The target is an HMA domain-containing protein from a Verrucomicrobiota bacterium; the sequence used may be a single domain of it. The site spans a helix, a short strand and the loops beside them, and is rich in charged side chains.

Target sequence: MDDEAKNLSGAEEYVSLSIEITKPIDPKTEKNIREAVEKADGILDDSLHLTEKTITICYDPVRLGKDEVVNLLKQAGAEFDSVQADRAPLL

Starting antibody Fv: VH: DVQLQESGPSLVKPSQTLSLTCSVTGDSITSSYWSWIRKFPGNRLEYMGYVDYDGDAYYNPSLKSRISITRDTSKNQYYLDLNSVTTEDTATYYCANGFLSYWGQGTLVTVSA VL: DIVLTQSPATLSVTPGNSVSLSCRASQSVRKSLHWYQQKSHESPRLLIKYATTLASGIPSRFRGRGRGTRFRLSINSVETEDFGMYFCQQRYDLPYTFGGGTKLEIK

Predicted complex (target, then binder):
């Protein structure tokens, strides 16, 4: 099934946002990000993952736009220039 | 890749200050936050604290009045000072990056009269 | 402090068999539960991050499961290099804490 061509019968989609950070995140900033994400309607539960260089997060594109998620992360203290968004089906 | 190496004395007397150095190679110390962890006899691990890339520190409340973690960005090193040690501070001390994915080899410090 | 309780304390296994190790948290850590291996005279080695994600260079026979307060590490077809200590670790809230460990030893 083509995700763009179909309103998926029995399936929903989410966006997986991949971010290369430009400033390392300390534990206090990580907590601020986690708390902001947990309060936001439309972020998939437990989808926030950090590495030394990246943030990955998943959201429901019906409830949130990419710019809203980007702003939420930046306001919580993340620093980055660009993001990559990929679509994937929910199960 | 990032490499970490602990250095310092292996024997410290009670009431003295335990001082260790972690030398970081393969990345700048300003690219992460950096941790100290210790492992007691009997395999119990304790997270001691960190210094962040801005030079601010966090200390485990169990150690707060005795611990200091500092850094020298020009040497690409960070440091542990633990004051007023007792025999209960005998442990293997590790330095590690903030996400605990890179660890030093560890250095055994014995506190004994 | 978030307490992590690992069981069993010791697990004896014949190479080629599979094992499962348990870690229980005193409160939810979501998926911020990580697994380490430590062999004699070595530093800890990260195996699993965020409960289920294999760390770089770790064999696929290792698998993590769980979220919230209950977590497991599975090793399919244990190899001789797998014997040693296994620790779970939470990075959900400071201070970060470790479990008491499970020793995996030859039967």
């Amino acid at each position: 099934m083509d995700d763009e061509a179909k309103n998926l019968s029995g399936a929903e989609e989410y966006v997986s946002l991949s971010i290369e950070i430009t400033k390392p995140i300390d534990p206090k900033t990580e907590k601020n990000i986690r708390e902001a994400v947990e309060k936001a309607d439309g972020i998939l539960d437990d989808s926030l993952h950090l590495t030394e260089k990246t943030i990955t997060i998943c959201y429901d594109p019906v409830r949130l736009g990419k710019d809203e998620v980007v702003n939420l992360l930046k306001q919580a203290g993340a620093e980055f220039d660009s993001v990559q968004a990929d679509r994937a089906p929910l199960l | 890749d990032v490499q970490l190496q602990e250095s310092g004395p292996s024997l410290v007397k009670p009431s003295q200050t335990l001082s260790l150095t972690c030398s970081v190679t393969g990345d700048s110390i300003t690219s992460s936050y950096w941790s100290w962890i210790r492992k007691f006899p009997g395999n119990r691990l304790e997270y001691m604290g960190y210094v962040d890339y801005d030079g601010d520190a966090y200390y485990n409340p169990s150690l707060k009045s005795r611990i200091s973690i500092t850094r020298d960005t020009s040497k690409n090193q960070y440091y542990l000072d633990l004051n007023s040690v007792t025999t209960e501070d005998t442990a293997t001390y590790y330095c590690a990056n903030g996400f605990l994915s890179y660890w030093g080899q560890g250095t055994l410090v014995t506190v004994s009269a | 402090d978030i307490v992590l309780t690992q069981s069993p304390a010791t697990l004896s296994v014949t190479p080629g068999n599979s094992v499962s190790l348990s870690c229980r948290a005193s409160q939810s850590v979501r998926k911020s539960l990580h697994w380490y291996q430590q062999k004699s005279h070595e530093s800890p080695r990260l195996l699993i991050k965020y409960a289920t994600t294999l760390a770089s260079g770790i064999p696929s026979r290792f698998r993590g499961r769980g979220r919230g307060t209950r977590f497991r590490l599975s090793i399919n077809s244990v190899e001789t290099e797998d014997f040693g200590m296994y620790f779970c670790q939470q990075r959900y809230d400071l201070p970060y804490t470790f479990g008491g460990g499970t020793k995996l030893e030859i039967k």

Numbering is sequential along each chain, with no antibody numbering scheme. On the target, a loop from Lys23 to Asp26 leads into a helix bearing Pro27, Lys28, Glu30, Lys31, Arg34 and Glu38. Asp45 and Asp46 lie in a loop before the strand of His49, Leu50 and Thr51, which is followed by Glu52 and Lys53.

All structures and binding outcomes here are computed, and none is measured. Each mutant is made from, and compared with, the best design so far, called the reference.

## Mutant 1: heavy-chain 53, light-chain 92

Heavy-chain tyrosine 53 to arginine (CDR-H2), with light-chain tyrosine 92 to serine (CDR-L3), makes predicted binding weaker. In the reference, Tyr53 hydrogen-bonds to target Lys23 and rests against Pro24, while Tyr92 lies along target Arg34. The mutant cannot be placed reliably. Repulsion from Lys23 or lost aromatic surface could be responsible. The starting design remains the reference.

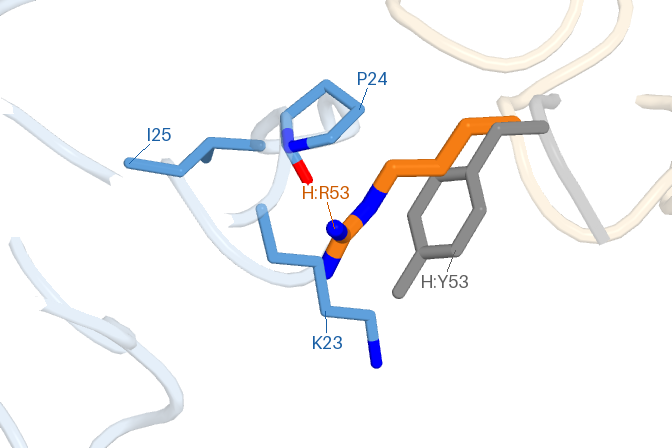
Heavy-chain tyrosine 53 to arginine, overlaid on the reference pose, with the old side chain gray, the new one orange and target Lys23, Pro24 and Ile25 blue. These views use one predicted model apiece and draw its polar contacts as dashes; some don't hold up in repeat predictions, and the text doesn't count them.

## Mutant 2: heavy-chain 31

With heavy-chain serine 31 to phenylalanine (CDR-H1), computed binding goes down. The serine only grazes target Pro24. A bulky ring may fit this edge poorly, but there is no dependable pose to confirm it. Serine stays.

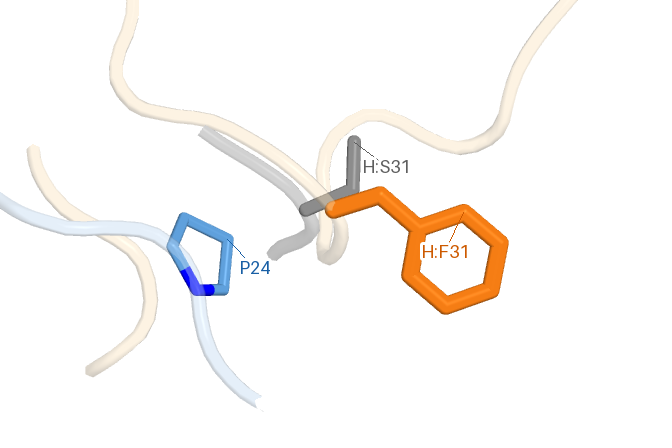
Heavy-chain serine 31 to phenylalanine, beside target Pro24.

## Mutant 3: heavy-chain 52

Heavy-chain aspartate 52 to glycine (CDR-H2) gives stronger predicted binding. The aspartate sits near target Asp26, bringing negative charges together. Glycine makes no consistent contact, so the gain probably comes from relieving that repulsion. This mutant becomes the reference.

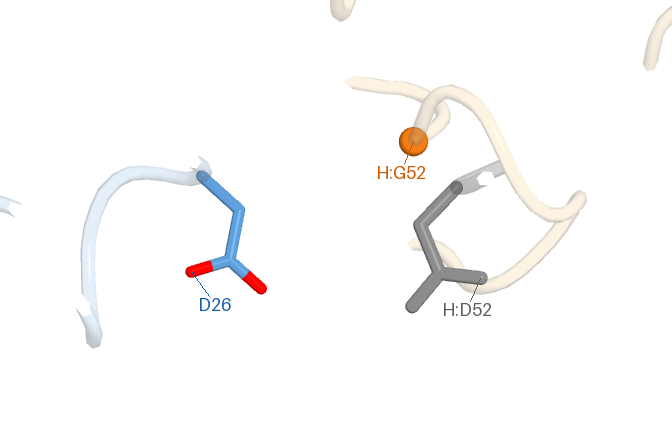
Heavy-chain aspartate 52 to glycine, beside target Asp26.

## Mutant 4: heavy-chain 31

Changing heavy-chain serine 31 to threonine leaves computed binding about the same. Serine brushes target Pro24, Glu52 and Lys53, and threonine brushes only Pro24. The added methyl group seems to find little to cover, and the reference stands.

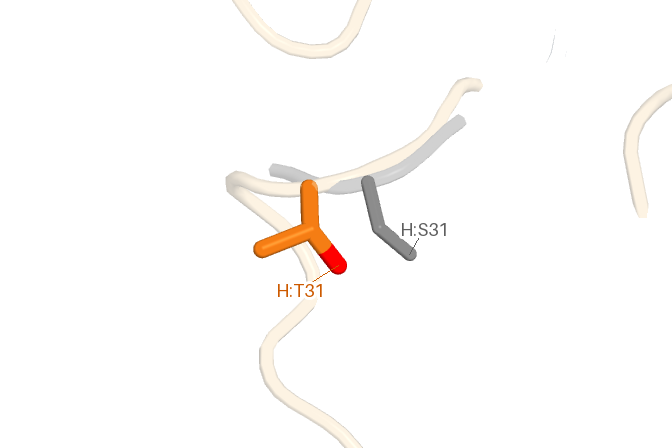
Heavy-chain serine 31 to threonine, with no target residue near enough to draw.

## Mutant 5: heavy-chain 99

After heavy-chain phenylalanine 99 to leucine (CDR-H3), computed binding goes up. Phenylalanine contacts target Glu30, Leu50, Thr51 and Glu52. Leucine gives up Glu30, keeps the rest and adds a backbone hydrogen bond to Glu52. The smaller hydrophobic side chain may let the loop settle better against the strand. Leu99 joins Gly52 in the reference.

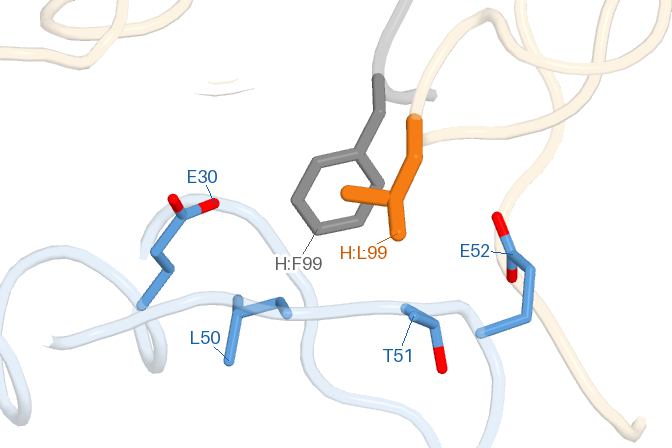
Heavy-chain phenylalanine 99 to leucine, with target Glu30, Leu50, Thr51 and Glu52.

## Mutant 6: light-chain 93

For light-chain aspartate 93 to asparagine (CDR-L3), predicted binding is weaker. Aspartate forms a salt bridge with target Lys31, which asparagine hardly reaches. Since the side chains are similar in shape, the missing charge is the likely cause. Asp93 stays.

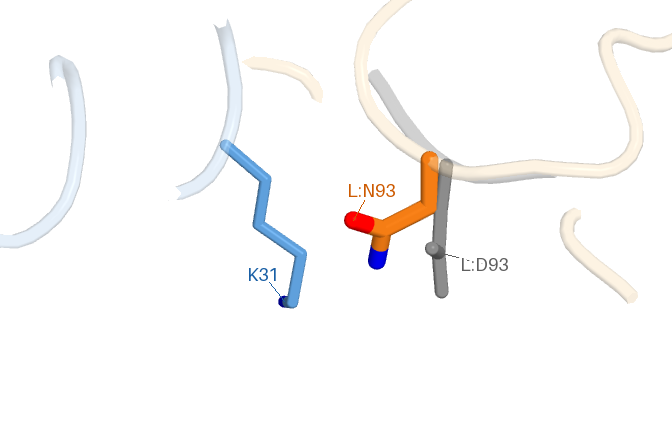
Light-chain aspartate 93 to asparagine, beside target Lys31.

## Mutant 7: heavy-chain 50

Heavy-chain tyrosine 50 to phenylalanine (CDR-H2) sends computed binding sharply down. Either ring rests on target Pro27, so the contacts do not explain the loss. The hydroxyl is the only chemical difference and might support the antibody's own loop arrangement. Tyrosine is retained.

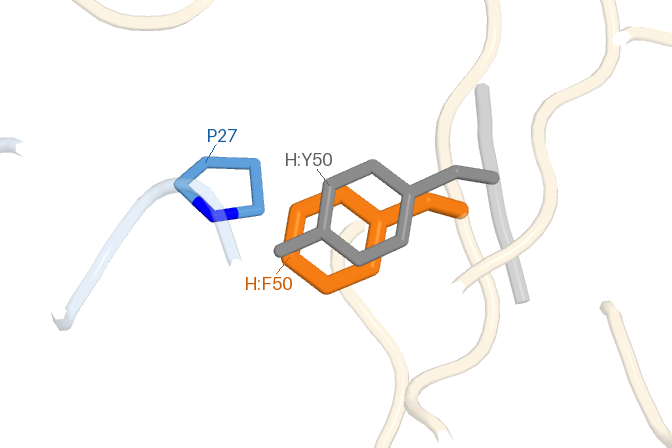
Heavy-chain tyrosine 50 to phenylalanine, beside target Pro27.

## Mutant 8: heavy-chain 50

With heavy-chain tyrosine 50 to aspartate, predicted binding is much weaker, and no trustworthy pose emerges. A short, charged side chain is probably a poor substitute for a ring against target Pro27, although the phenylalanine result suggests that a ring alone is insufficient. The reference is unchanged.

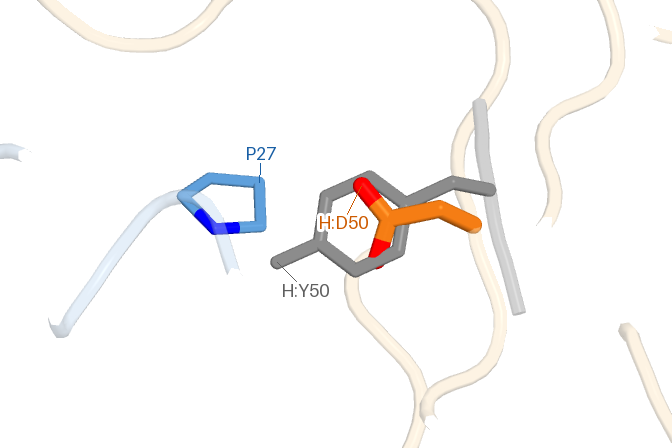
Heavy-chain tyrosine 50 to aspartate, with target Pro27.

## Mutant 9: heavy-chain 53, light-chain 30

Heavy-chain tyrosine 53 to histidine, paired with light-chain arginine 30 to histidine (CDR-L1), leaves predicted binding essentially unchanged. His53 still lies against target Lys23 and Pro24 but loses contact with Asp26. His30 replaces the arginine's salt bridges to target Glu38 and Asp46 with a hydrogen bond to Asp46. Elsewhere, heavy-chain Asp27 gains a salt bridge with target Lys53. Gains and losses may cancel, and neither mutation is carried forward.

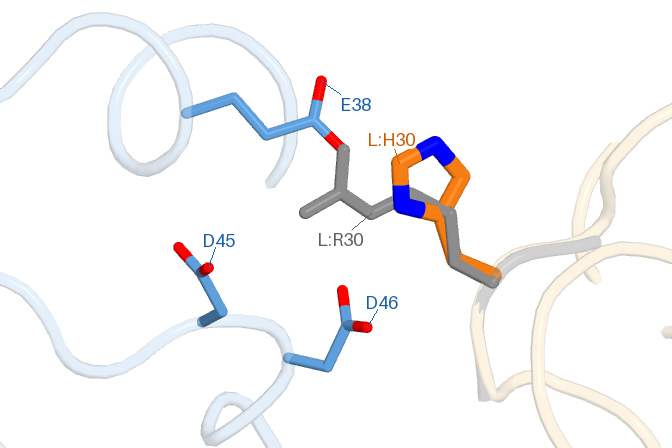
Light-chain arginine 30 to histidine, with target Glu38, Asp45 and Asp46.

## Mutant 10: heavy-chain 27

On changing heavy-chain aspartate 27 to tyrosine (CDR-H1), computed binding holds roughly level. In the reference the aspartate has no consistent target partner. Tyrosine merely skims target Glu52 and Lys53, and the backbone hydrogen bond from heavy-chain Leu99 to Glu52 disappears. The position looks peripheral, and Asp27 stays.

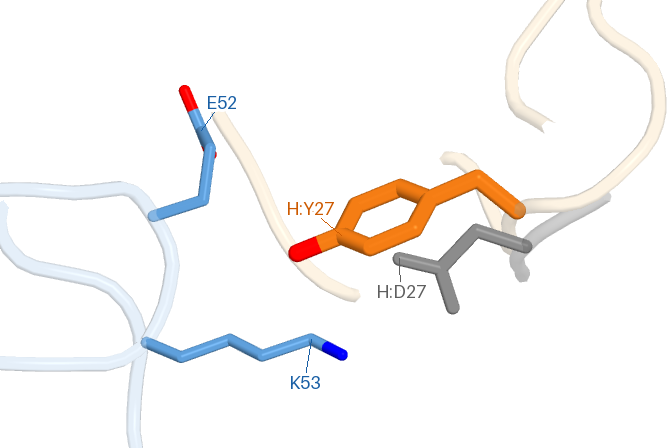
Heavy-chain aspartate 27 to tyrosine, near target Glu52 and Lys53.

## Mutant 11: light-chain 50

Light-chain tyrosine 50 to leucine (CDR-L2) makes predicted binding far weaker. The tyrosine lies against target His49 and hydrogen-bonds to the backbone of target Leu50. Leucine offers neither a flat ring nor a hydroxyl, which may be why the mutant has no well-defined pose. It is discarded.

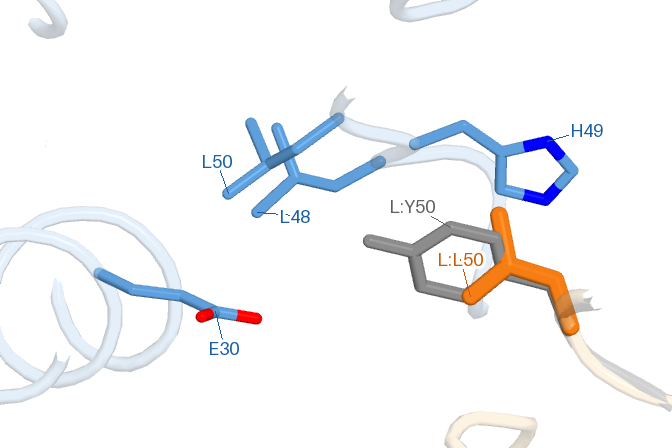
Light-chain tyrosine 50 to leucine, overlaid on the reference pose, with target Glu30, Leu48, His49 and Leu50.

## Mutant 12: light-chain 92 and 94

With light-chain tyrosine 92 to phenylalanine and leucine 94 to tyrosine, both in CDR-L3, computed binding goes down steeply. Tyr92 has side-chain contact and a backbone hydrogen bond with target Arg34, whereas Phe92 only grazes Arg34 and Glu38. Position 94 touches target Pro27 either way. Heavy-chain Leu99 loses target Leu50, while heavy-chain Tyr33 gains a hydrogen bond to the backbone of target Ile25. The lost backbone bond suggests that CDR-L3 sits differently, but either mutation could cause that. Neither is kept.

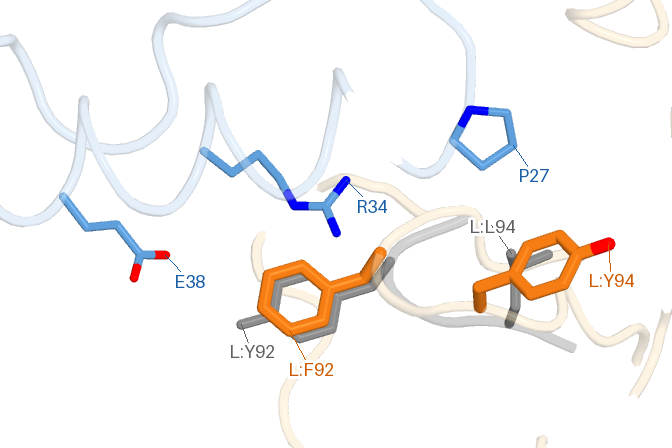
Light-chain tyrosine 92 to phenylalanine and leucine 94 to tyrosine, with target Pro27, Arg34 and Glu38.

## Mutant 13: heavy-chain 32, light-chain 92

Combining heavy-chain serine 32 to aspartate (CDR-H1) with light-chain tyrosine 92 to lysine gives weaker predicted binding. Position 32 trades a hydrogen bond to target Glu52 for contact with Pro24. Lys92 loses hold of target Arg34, plausibly because both are positive. Heavy-chain Tyr53 gains a hydrogen bond to the Pro24 backbone, but heavy-chain Tyr33 leaves target Ile25, light-chain Arg30 sits less closely on target Asp46, and heavy-chain Leu99 loses its backbone bond. The reference stands.

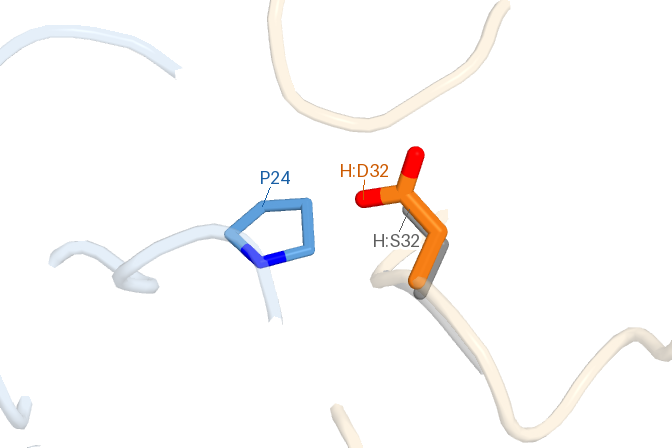
Heavy-chain serine 32 to aspartate, beside target Pro24.

## Mutant 14: heavy-chain 31

Heavy-chain serine 31 to arginine has little effect on predicted binding. Like serine, arginine brushes target Pro24, and it just reaches Glu52. Heavy-chain Leu99 loses its contact with target Leu50 and its backbone bond to Glu52. Position 31 seems to accept polar side chains, short or long, more readily than phenylalanine. Serine remains.

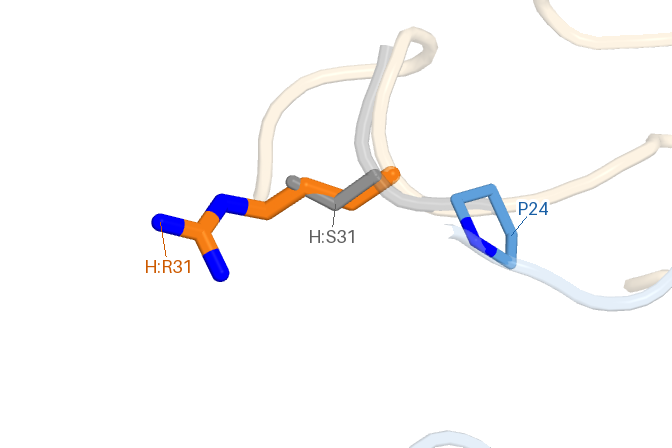
Heavy-chain serine 31 to arginine, beside target Pro24.

## Mutant 15: heavy-chain 33, light-chain 50

For heavy-chain tyrosine 33 to arginine (CDR-H1) plus light-chain tyrosine 50 to isoleucine, predicted binding is much weaker. Tyr33 covers target Ile25, Asp26 and Pro27, and light-chain Tyr50 holds the strand. The mutant's placement is too uncertain to read new contacts. Given the leucine result, the light-chain mutation might suffice for the loss, so the cost of Arg33 is unknown. Both are dropped.

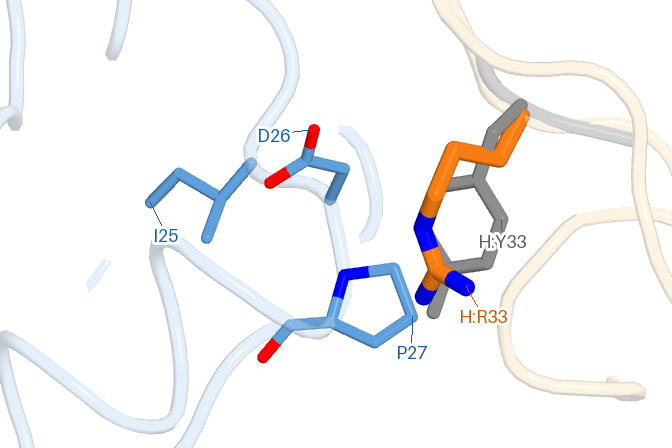
Heavy-chain tyrosine 33 to arginine, overlaid on the reference pose, with target Ile25, Asp26 and Pro27.

## Mutant 16: heavy-chain 32, light-chain 30

Heavy-chain serine 32 to aspartate is paired with light-chain arginine 30 to glycine, and computed binding goes up. The local contacts do not explain this. Asp32 rests on target Pro24 but swaps the hydrogen bond to Glu52 for a like-charge approach. Gly30 gives up the salt bridges to target Glu38 and Asp46.

The benefit may lie elsewhere. Heavy-chain Ser101 now hydrogen-bonds to Glu52, light-chain Tyr50 closes onto target Leu50, and light-chain Arg67 hydrogen-bonds to the backbone of target Asp45. These may outweigh the loss of heavy-chain Tyr33's contact with target Ile25 and of heavy-chain Leu99's backbone bond. Neither mutation can be credited alone, and both enter the reference.

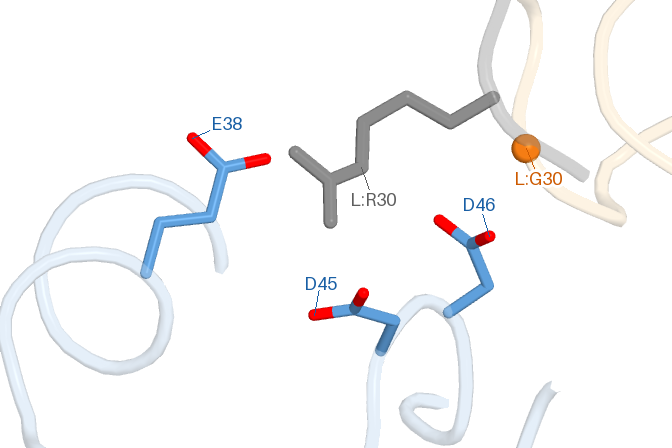
Light-chain arginine 30 to glycine, with target Glu38, Asp45 and Asp46.

## Mutant 17: light-chain 50 and 96

Light-chain tyrosine 50 to methionine and tyrosine 96 to methionine (CDR-L3) together drive computed binding far down. Met50 loses target His49 and the hydrogen bond to Leu50, which it now scarcely touches. Met96 keeps the contact with target Pro27. The pose shifts: heavy-chain Tyr50 gains hydrogen bonds to target Asp26 and the Lys28 backbone, while CDR-H3 loses contact with Thr51 and its hydrogen bonds to Glu52. A loosened grip on the strand is a plausible cause, though Met96 may contribute. Both tyrosines stay.

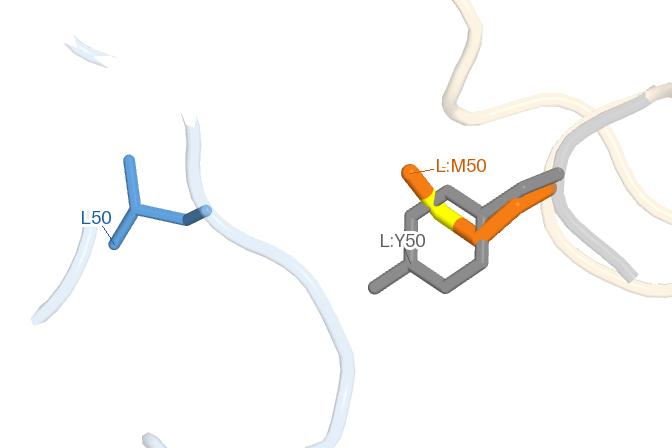
Light-chain tyrosine 50 to methionine, beside target Leu50.

## Mutant 18: heavy-chain 52 and 53

With heavy-chain glycine 52 to alanine and tyrosine 53 to histidine, predicted binding is stronger. Unlike glycine, alanine lightly touches target Asp26, and it adds no charge. Tyr53 contacts target Lys23 and Asp26 and hydrogen-bonds to the Pro24 backbone, whereas His53 lies against Lys23 and Pro24. Heavy-chain Tyr33 regains target Ile25. The pair may fit this loop more snugly, but their effects cannot be separated. Both are kept.

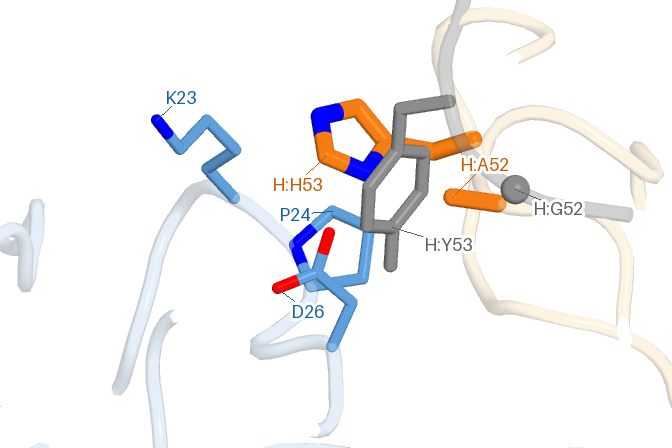
Heavy-chain glycine 52 to alanine and tyrosine 53 to histidine, with target Lys23, Pro24 and Asp26.

## The final design

Mutant 18 is the best overall, with a confidently modelled interface and far stronger predicted binding than the start. It carries heavy-chain Asp32, Ala52, His53 and Leu99, and light-chain Gly30.

Final sequence: VH: DVQLQESGPSLVKPSQTLSLTCSVTGDSITSDYWSWIRKFPGNRLEYMGYVAHDGDAYYNPSLKSRISITRDTSKNQYYLDLNSVTTEDTATYYCANGLLSYWGQGTLVTVSA VL: DIVLTQSPATLSVTPGNSVSLSCRASQSVGKSLHWYQQKSHESPRLLIKYATTLASGIPSRFRGRGRGTRFRLSINSVETEDFGMYFCQQRYDLPYTFGGGTKLEIK

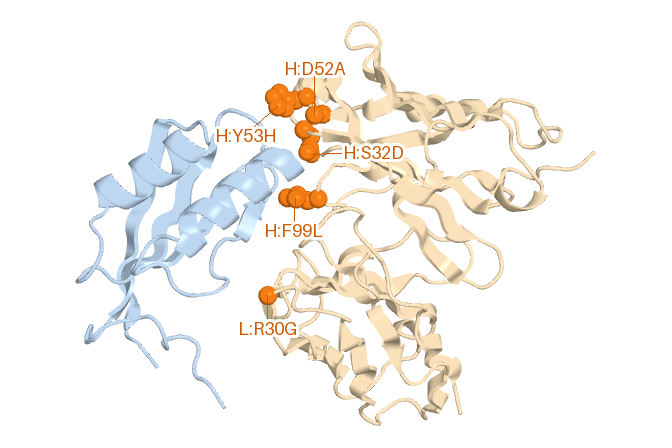
The final complex, with the target pale blue, the binder pale orange and side chains that differ from the start as orange spheres.

## What this target wants

The predictions favor tyrosine at position 50 of both chains. The light-chain tyrosine gives the target strand a ring against His49 and a hydrogen bond to the Leu50 backbone. The heavy-chain tyrosine surrounds target Pro27 together with heavy-chain Tyr33 and light-chain Leu94 and Tyr96. Every mutant lacking either Tyr50 has much weaker predicted binding.

Along the helix, the models favor a negative charge at light-chain 93 for target Lys31. They also appear to favor light-chain Tyr92 against Arg34, although it is only changed alongside other residues. At the strand's end, leucine is preferred to phenylalanine at heavy-chain 99, with polar heavy-chain Asn97 and Ser101 bonding to target Glu52. Light-chain Arg67, a framework residue, supplies a positive partner for target Asp46. Facing the target's Lys23 to Asp26 loop, a small neutral residue suits heavy-chain 52, with a ring such as histidine at 53.

The predictions argue against aspartate at heavy-chain 52 and phenylalanine at heavy-chain 31. Charge pairing alone is an incomplete guide: the final design does without the light-chain Arg30 salt bridges and tolerates heavy-chain Asp32 near target Glu52 and heavy-chain Asp54 near target Asp26. Each charge is best judged together with how the rest of the modelled interface settles.